Antibody variants modelled against a GntR family transcriptional regulator

The target was a transcriptional regulator of the GntR family, a widespread group of bacterial DNA-binding proteins. The site was a largely helical surface with adjoining loops, offering both aliphatic and charged side chains to an antibody Fv. All structures and binding effects described here were computed, and none was measured.

Target sequence: MQLYIDNRSGAPIYDQIYSQIKDAILSGQVAEGAALPSIRALAKDLRISVITTKRAYDELENEGFIYTLPGKGCFVAERSTELLREENLRKIESHMQEIRRLANACRLTEQELDDMWRLQKEEAE

Starting Fv: VH: EVQLVQSGAEVKKPGSSVKVSCKASGYTFTSYTLHWVRQAPGQGLEWIGEIIPGTGSTNYNQKFKDRATLTVDKSTSTAYMELSSLRSEDTAVYYCARYIADTSDGNGLDIWGQGTLVTVSS VL: DIQMTQSPSSVSASVGDRVTITCKASQGILNDLAWYQQKPGKSPKLLIYAGSGLASGVPSRFSDSGSGTDFTLTISSLQPEDFATYFCQQLFDYPLTFGGGTKVEIK

A model of the two together, with the target as the first chain:
């Protein structure tokens, strides 16, 4: 698992770490039960503060992607695939709400929105 | 307006406990870490610990780990600091403060409560 | 624990003077430091995110420099309202320690 920090991304550093580790777990790049780097080792490797790194690990644990065994470290949780689906559904809903807000601001019709979505599907082909 | 409003002053005897409250308003309570800091009379600032309200996750200064307990009540947007086995040297003003970490790489305690004086006397 | 050594412990200066306050960390802390102002009987107020700039509403006469272990707060032209105690805090690793403070007194 290789992480990088982009200071120009507009996202807080802890959120960048959180998102990249979450995506690595959900893609299968990091296996269920695998150990993550220690908070201090990762902070050193990324040249960031310990408190920033701990914030990211705390968020991952809160959402059930990792767990901590005191004195032993942090590990990828067994039920990450169920958590992926639930989390992605929440993200999809949040993006749809923002799309609807912007569409209302621009007075887009439902057909115009459907056309925009159809074009996105065709681009993927 | 973003505010942290703390409970009133307390006078305690050695060996007892105190629980200080910190009510947040004007911002999304679960989006920011809360820190607790104390200041003995005429002295500097001492970090006690932090709590992430969304998860309840805590980090303590080792000096206080066995005596301090940080909790939150998300339904009332209120954080609590409980300090047990009080000693005379625990006499101080206790502050809660909001921690900010943003995209500009700025980090700090940007909003502070008014402070709660806890006096421990025999 | 990371020790924050703040100097001087106090300074007496005239309105218009340049005042310099330093903090030295016992180990490297990148730029993870904040500066606070505290007036008597009041809560601390955030002044500066080290390396990032001034907090909202802070006058431009306040500035900072440094990184790693050595940090400086400068008041370019001291004003009567700058009479206060100033603290640094490292935000790099637990526990999040403060410097001992610098009391600025106006003659």
């Amino acid at each position: 698992m290789q992480l990088y920090i982009d200071n120009r991304s507009g996202a807080p550093i802890y959120d960048q770490i959180y998102s990249q580790i979450k995506d690595a777990i959900l893609s299968g790049q990091v296996a269920e039960g695998a150990a993550l780097p220690s908070i201090r080792a990762l902070a050193k490797d990324l040249r960031i503060s310990v408190i920033t790194t701990k914030r990211a690990y705390d968020e991952l644990e809160n959402e059930g992607f990792i767990y901590t065994l005191p004195g032993k470290g942090c590990f990828v949780a067994e039920r990450s695939t169920e958590l992926l689906r639930e989390e992605n559904l929440r993200k999809i809903e949040s993006h749809m709400q923002e799309i609807r807000r912007l569409a209302n601001a621009c007075r887009l019709t439902e057909q115009e929105l459907d056309d925009m979505w159809r074009l996105q599907k065709e681009e993927a082909e | 307006e973003v505010q942290l409003v703390q409970s009133g002053a307390e006078v305690k005897k050695p060996g007892s406990s105190v629980k200080v409250s910190c009510k947040a308003s004007g911002y999304t309570f679960t989006s920011y870490t809360l820190h607790w800091v104390r200041q003995a009379p005429g002295q500097g600032l001492e970090w006690i610990g932090e709590i992430i309200p969304g998860t309840g996750s805590t980090n303590y200064n080792q000096k206080f780990k066995d005596r301090a307990t940080l909790t939150v009540d998300k339904s009332t947007s209120t954080a609590y600091m409980e300090l047990s086995s009080l000693r005379s040297e625990d006499t101080a003003v206790y502050y809660c403060a909001r921690y900010i970490a943003d995209t500009s790489d700025g980090n700090g305690l940007d909003i502070w409560g008014q402070g709660t004086l806890v006096t421990v006397s025999s | 624990d990371i020790q924050m050594t703040q100097s001087p412990s106090s300074v007496s200066a005239s309105v218009g003077d340049r005042v310099t306050i330093t903090c030295k960390a016992s180990q490297g802390i990148l730029n993870d430091l904040a500066w606070y102002q505290q007036k008597p009987g009041k809560s601390p107020k955030l002044l500066i995110y080290a390396g990032s700039g001034l907090a909202s509403g802070v006058p431009s006469r306040f500035s900072d420099s440094g990184s790693g272990t050595d940090f400086t707060l400068t008041i370019s032209s001291l004003q009567p309202e700058d009479f206060a105690t100033y603290f640094c805090q490292q935000l790099f690793d637990y526990p999040l320690t403060f410097g001992g403070g610098t009391k600025v007194e106006i003659k």

Residues were numbered sequentially along each chain. Initially, the light chain covered target Ile48 to Ile51 and reached Arg40, while CDR-H2 lay along target Lys54, Asp58 and Asn62. Each design was built from and compared with the reference, meaning the best design up to that point.

Design 1 combined heavy-chain Ile52Asn and Gly106Pro with light-chain Leu96Ile and was predicted to bind better. Heavy-chain Ile52 had rested against target Asp58, whereas Asn52 only grazed Asp58 and Glu59; an amide may suit these acidic neighbours better than a hydrocarbon. Heavy-chain Glu50 gained a salt bridge to target Lys54. The proline made no lasting contact, and light-chain residue 96 still met target Ile51. No single mutation could be credited, and all three entered the reference.

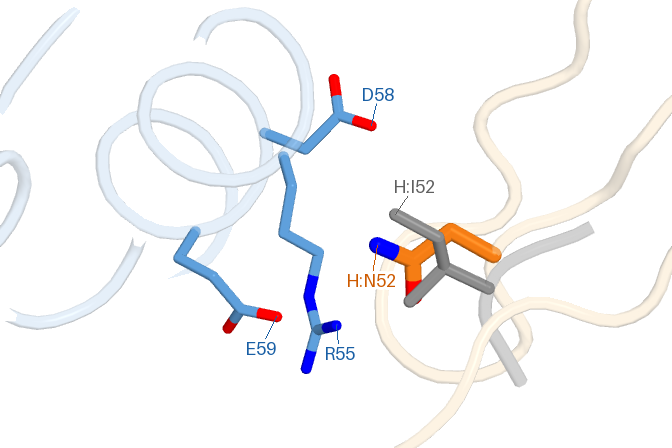
Heavy-chain Ile52Asn, with the old side chain gray, the new one orange, and target Arg55, Asp58 and Glu59 blue. The close-ups each come from a single predicted structure, whose polar contacts are dashed; the text goes by what most predictions agree on, which may be fewer bonds.

Design 2, heavy-chain Tyr99Phe and Asp105Gly, left predicted binding about the same and was not retained. Phenylalanine preserved the packing against target Ile51, suggesting that the hydroxyl was dispensable. Glycine gave up the aspartate's contact with target Ile13 and hydrogen bond to Thr52, without evident net cost.

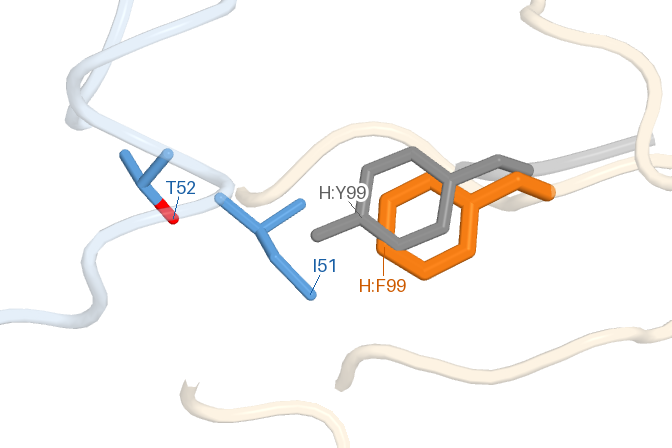
Heavy-chain Tyr99Phe beside target Ile51 and Thr52.

In design 3, heavy-chain Thr103Ala and light-chain Asp93Glu were predicted to destabilize the complex severely. The threonine had lain against target Gly10 and Ala11, and the aspartate had formed a salt bridge with target Arg40. No reliable pose emerged, so lost packing and an overlong acidic side chain were only possible explanations.

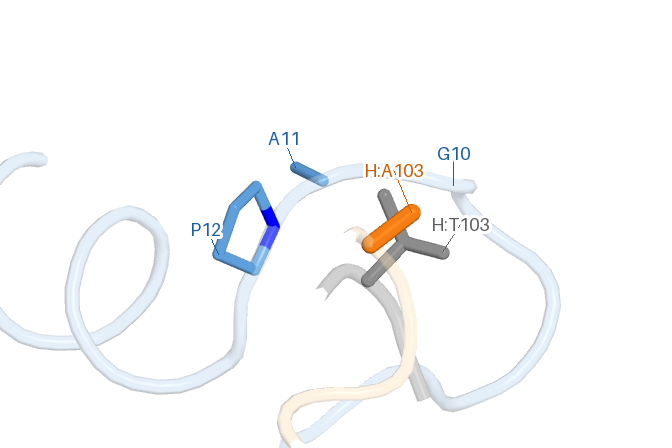
Heavy-chain Thr103Ala beside target Gly10, Ala11 and Pro12.

Light-chain Asp93Phe and Ile96Trp, in design 4, were predicted to be highly damaging. The Fv could not be placed with confidence. Phenylalanine lacked the charge that had paired with target Arg40, and tryptophan may have been too bulky for the space beside target Ile51.

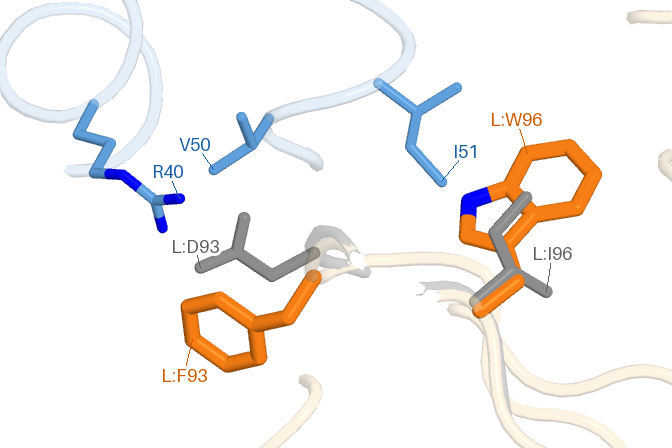
Light-chain Asp93Phe and Ile96Trp laid onto the reference pose, with target Arg40, Val50 and Ile51.

Design 5 carried heavy-chain Asp102Leu and light-chain Tyr94Arg and was predicted to bind far worse, with an uncertain pose. The aspartate had merely brushed target Pro12 and Ile13, but the tyrosine had covered target Val50, Ile51 and Lys54. A positive charge would plausibly fit poorly among those aliphatic and basic residues.

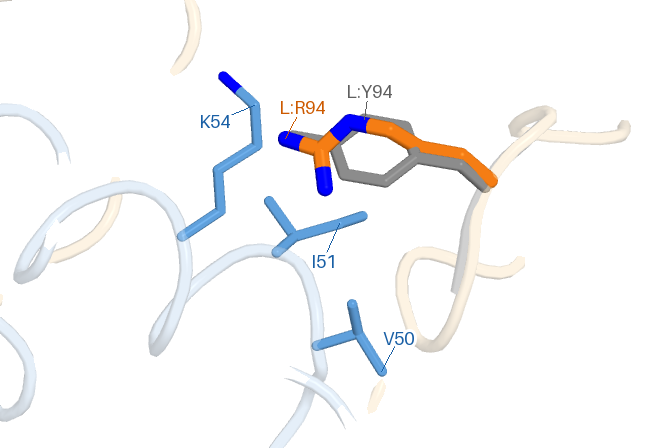
Light-chain Tyr94Arg overlaid on the reference pose, with target Val50, Ile51 and Lys54.

Heavy-chain Ser57Gln and Thr103Arg joined light-chain Asp93Leu in design 6 and were predicted to destabilize the complex greatly. Larger side chains replaced the serine hydrogen-bonded to target Lys54 and the threonine against target Gly10 and Ala11, while target Arg40 lost its acidic partner. Without a trustworthy structure, the cause remained open.

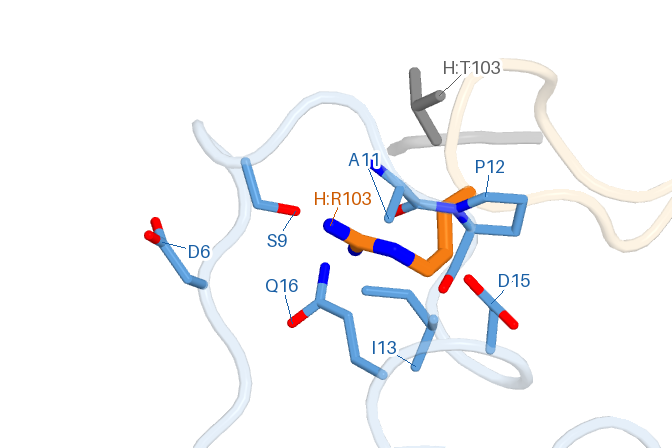
Heavy-chain Thr103Arg overlaid on the reference pose, near target Ala11, Pro12 and Ile13.

For design 7, heavy-chain Ser31Glu and Thr55Asn with light-chain Leu91His were predicted to be very damaging. Previously, the serine's backbone had hydrogen-bonded to target Arg55, the threonine had met target Asp58 and Asn62, and the leucine had touched target Ile51. Histidine may have been too polar there, but no dependable pose was available to confirm this.

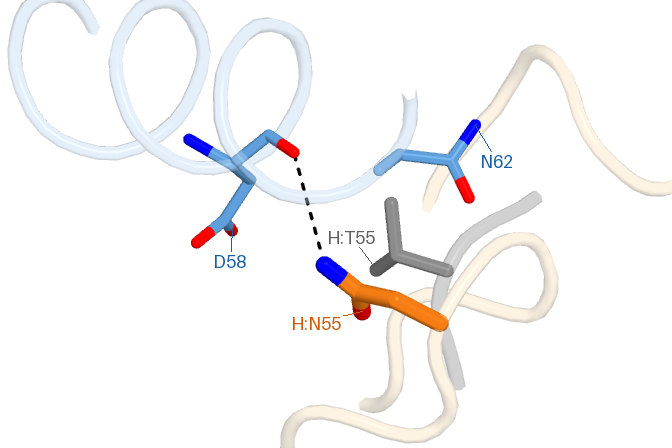
Heavy-chain Thr55Asn beside target Asp58 and Asn62.

In design 8, heavy-chain Tyr99Leu and light-chain Asp32Asn were predicted to stabilize the complex. Leucine touched target Ile51 more lightly than tyrosine had, and light-chain residue 32 stayed at the fringe of target Ser49. Heavy-chain Asp105, however, gained packing against target Ile48 and hydrogen bonds to the backbone and side chain of Ser49. Removing nearby bulk or negative charge may have let it settle there. Both mutations were carried forward.

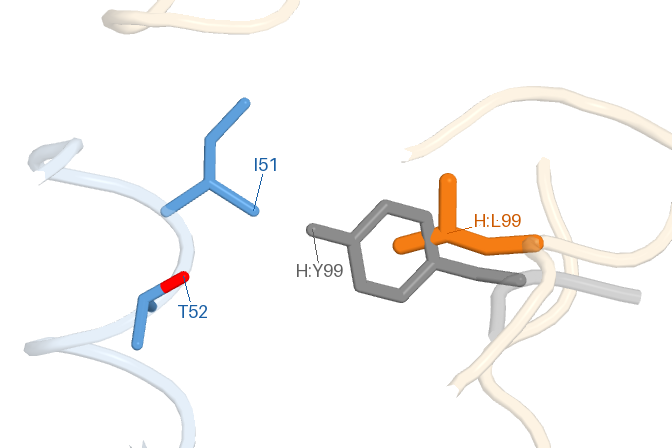
Heavy-chain Tyr99Leu beside target Ile51 and Thr52.

Design 9, with heavy-chain Ser31Asp, Asn52Ser and Thr103Glu, was predicted to bind much worse. The new serine hydrogen-bonded to target Lys54 and Asp58, but the aspartate found no steady partner and the glutamate left target Gly10 and Ala11. Heavy-chain Ser57 also lost its bond to target Asp58, and packing on target Ile48 and Asn62 diminished. The new hydrogen bonds apparently did not compensate.

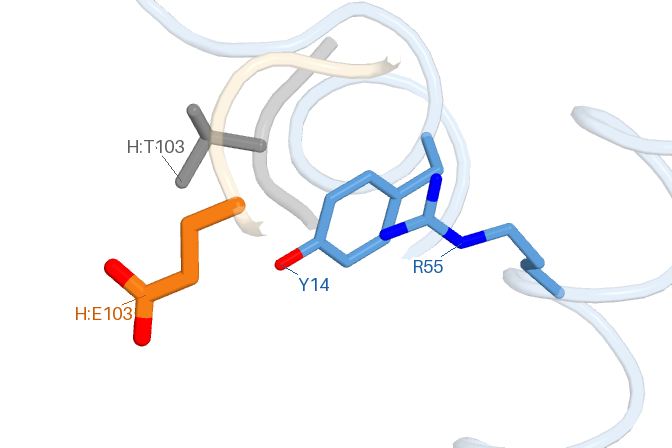
Heavy-chain Thr103Glu near target Tyr14 and Arg55, with the reference laid onto the new pose.

Heavy-chain Ser57Trp, Thr58Gln and Asp105Ser made up design 10 and were predicted to be strongly damaging. Tryptophan kept a hydrogen bond to target Asp58 but not to Lys54, and glutamine made no stable contact. The serine lost the aspartate's network with target Ile48, Ser49 and Thr52. Packing on target Ala11 and Asn62 also suffered, suggesting disturbance across the site.

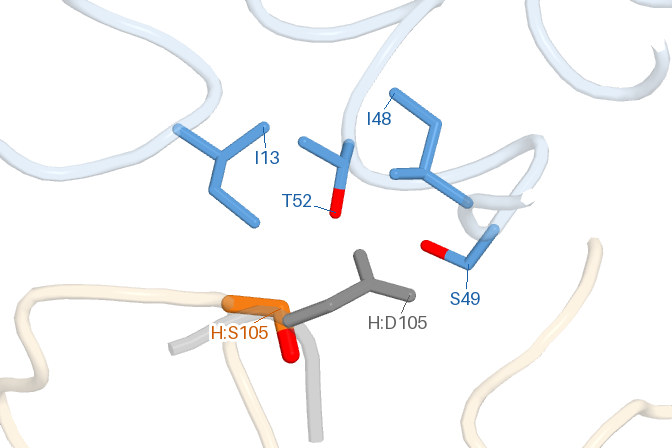
Heavy-chain Asp105Ser with target Ile13, Ile48, Ser49 and Thr52.

Light-chain Leu91Ile and Phe92Met, in design 11, were predicted to be tolerated without benefit, and the reference stood. Residue 91 remained marginal. Methionine kept the packing on target Ser49 and the backbone hydrogen bond to Val50, though not that to Ile51, suggesting that an aromatic ring was not essential.

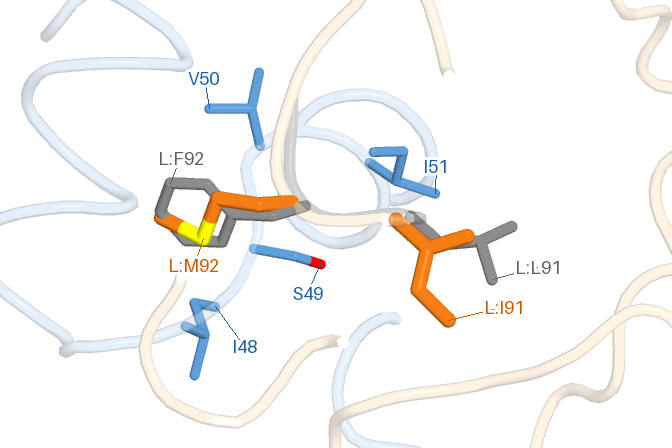
Light-chain Leu91Ile and Phe92Met beside target Ile48 to Ile51.

Design 12 paired heavy-chain Thr103Pro with light-chain Tyr94Ile and was predicted to bind worse. Proline kept target Gly10 and gained a backbone bond with Ile13, but lost Ala11. Isoleucine reached target Lys54 but, unlike tyrosine, not Ile51. Either loss of packing could have contributed.

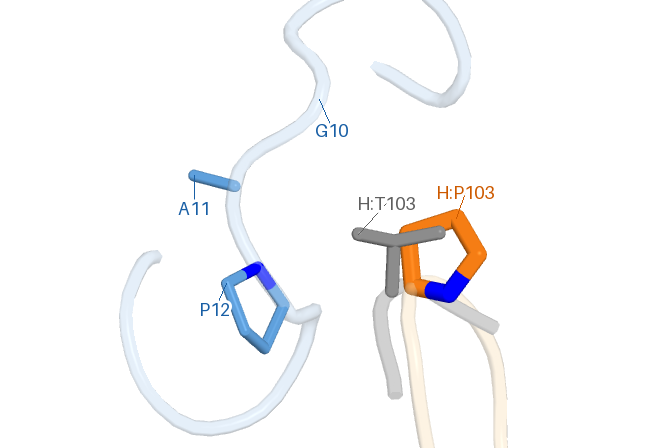
Heavy-chain Thr103Pro beside target Gly10, Ala11 and Pro12.

With light-chain Leu30Val and Phe92Leu, design 13 was predicted to bind about as well as the reference, which was kept. The shorter valine no longer reached target Arg47 and Ile48, implying that this contact mattered little. Leucine at position 92 still lay against target Ser49 and kept the backbone bond to Val50.

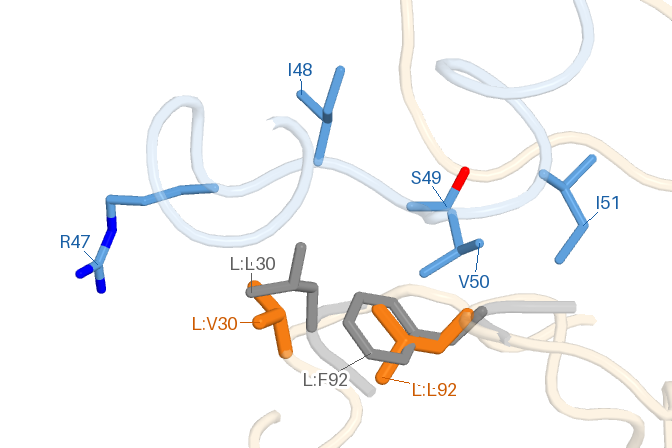
Light-chain Leu30Val and Phe92Leu beside target Arg47 to Ile51.

In design 14, heavy-chain Gly54Asn with light-chain Phe92Met and Asp93Lys was predicted to destabilize the complex markedly. Asparagine added a hydrogen bond to target Glu59, and methionine, tolerated earlier, kept its contact with target Ser49. The charge reversal was therefore the likeliest cause, since it removed the salt bridge to target Arg40 and loosened contact with Val50.

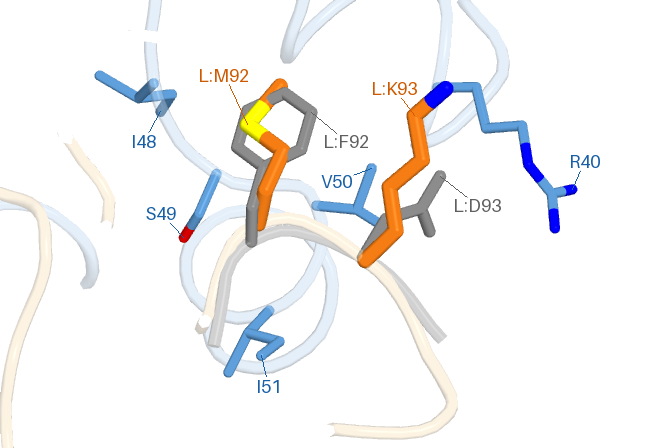
Light-chain Phe92Met and Asp93Lys with target Arg40 and Ile48 to Ile51.

Design 15 introduced heavy-chain Glu50Trp and Ala101Glu with light-chain Phe92Gln, a combination predicted to be damaging. The new glutamate gained packing on target Tyr14 and a salt bridge to Arg55, while glutamine held on to target Ser49 and Val50. Tryptophan only skimmed target Lys54 and Asp58. These contacts did not clearly explain the decline, although removing an acid near that lysine may have mattered.

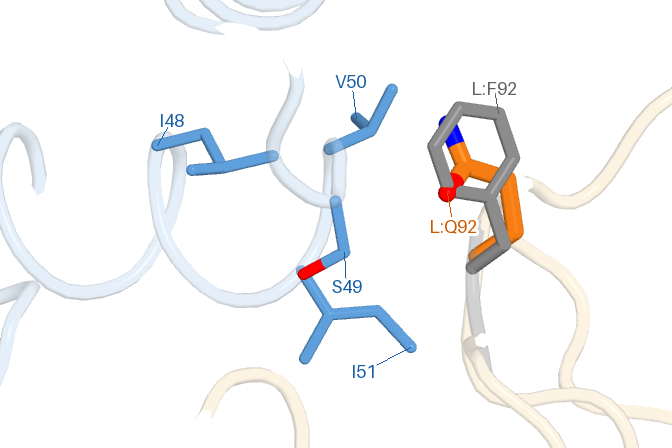
Light-chain Phe92Gln beside target Ile48 to Ile51.

Heavy-chain Ala101Tyr and Asp105Gly, in design 16, were predicted to be roughly neutral and were not kept. Glycine forfeited the hydrogen bonds to target Ser49 and Thr52. Tyrosine spread over target Tyr14, Ile51 and Arg55, where alanine had scarcely reached Arg55, and heavy-chain Pro106 met target Ser49 and Ile51. Added packing may have offset the polar losses.

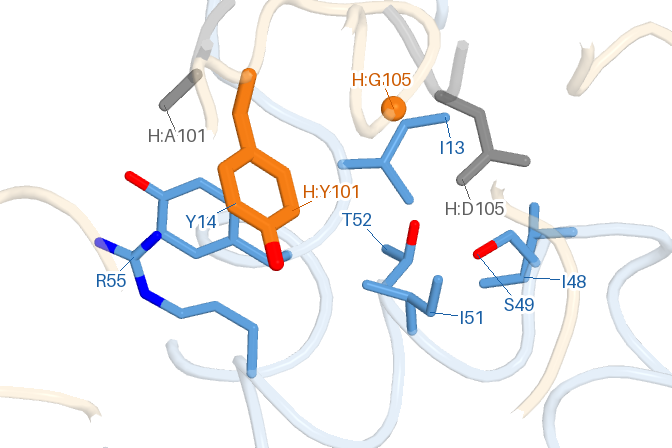
Heavy-chain Ala101Tyr and Asp105Gly with target Tyr14, Ser49, Ile51, Thr52 and Arg55.

In design 17, heavy-chain Gly54Lys and light-chain Phe92Tyr were predicted to be advantageous, and both were retained. Glycine had only grazed target Asn62, whereas lysine formed a salt bridge with target Glu59, a plausible but unisolated source of the gain. Tyrosine preserved the contacts with target Ser49 and Val50, and heavy-chain Ala101 came to rest against target Tyr14.

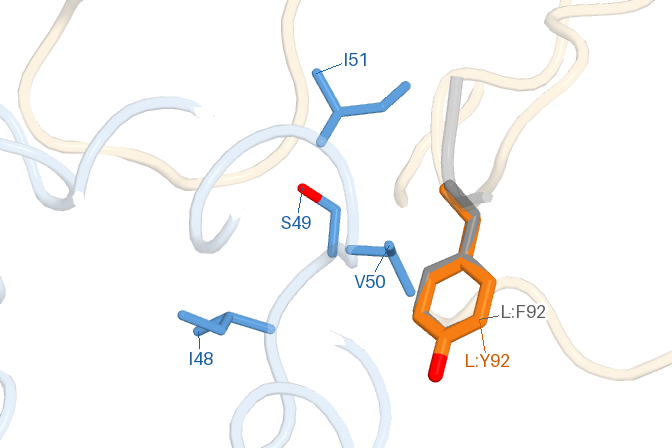
Light-chain Phe92Tyr beside target Ile48 to Ile51.

Design 17 was the best overall, with a confidently modelled interface, and was predicted to bind far better than the start. It carried heavy-chain Ile52Asn, Gly54Lys, Tyr99Leu and Gly106Pro, and light-chain Asp32Asn, Phe92Tyr and Leu96Ile.

Final Fv: VH: EVQLVQSGAEVKKPGSSVKVSCKASGYTFTSYTLHWVRQAPGQGLEWIGEINPKTGSTNYNQKFKDRATLTVDKSTSTAYMELSSLRSEDTAVYYCARLIADTSDPNGLDIWGQGTLVTVSS VL: DIQMTQSPSSVSASVGDRVTITCKASQGILNNLAWYQQKPGKSPKLLIYAGSGLASGVPSRFSDSGSGTDFTLTISSLQPEDFATYFCQQLYDYPITFGGGTKVEIK

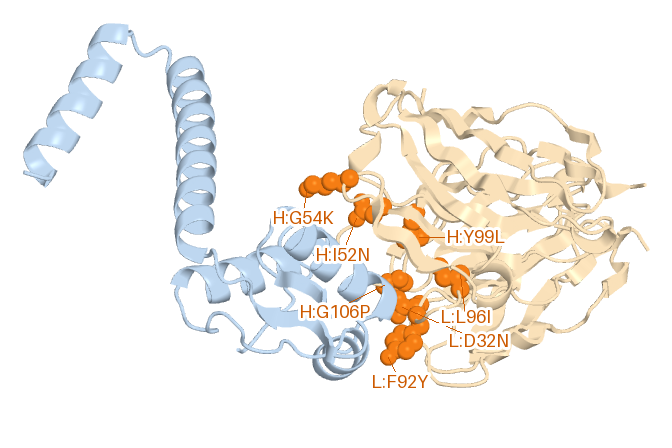
The final complex, with the target pale blue, the Fv pale orange and side chains differing from the start as orange spheres.

Although mutations were never tested singly, the predictions favored a light chain with Asp93 opposite target Arg40, and with aromatic Tyr94 and aliphatic Ile96 over the hydrophobic patch at target Val50 and Ile51. Light-chain position 92 bonded through its backbone and accepted several aromatic or aliphatic side chains. In the heavy chain, they favored partners matched to the target's charged helix: Glu50 for target Lys54, Asn52 and Lys54 for target Glu59, and small polar Thr55 and Ser57 for target Asp58. Compact heavy-chain Thr103 suited target Gly10 and Ala11. Heavy-chain Asp105 bonded to target Ser49 and Thr52, although designs with glycine there broke even. The predictions disfavored every design that replaced light-chain Asp93, light-chain Tyr94 or heavy-chain Thr103, and every one that introduced tryptophan.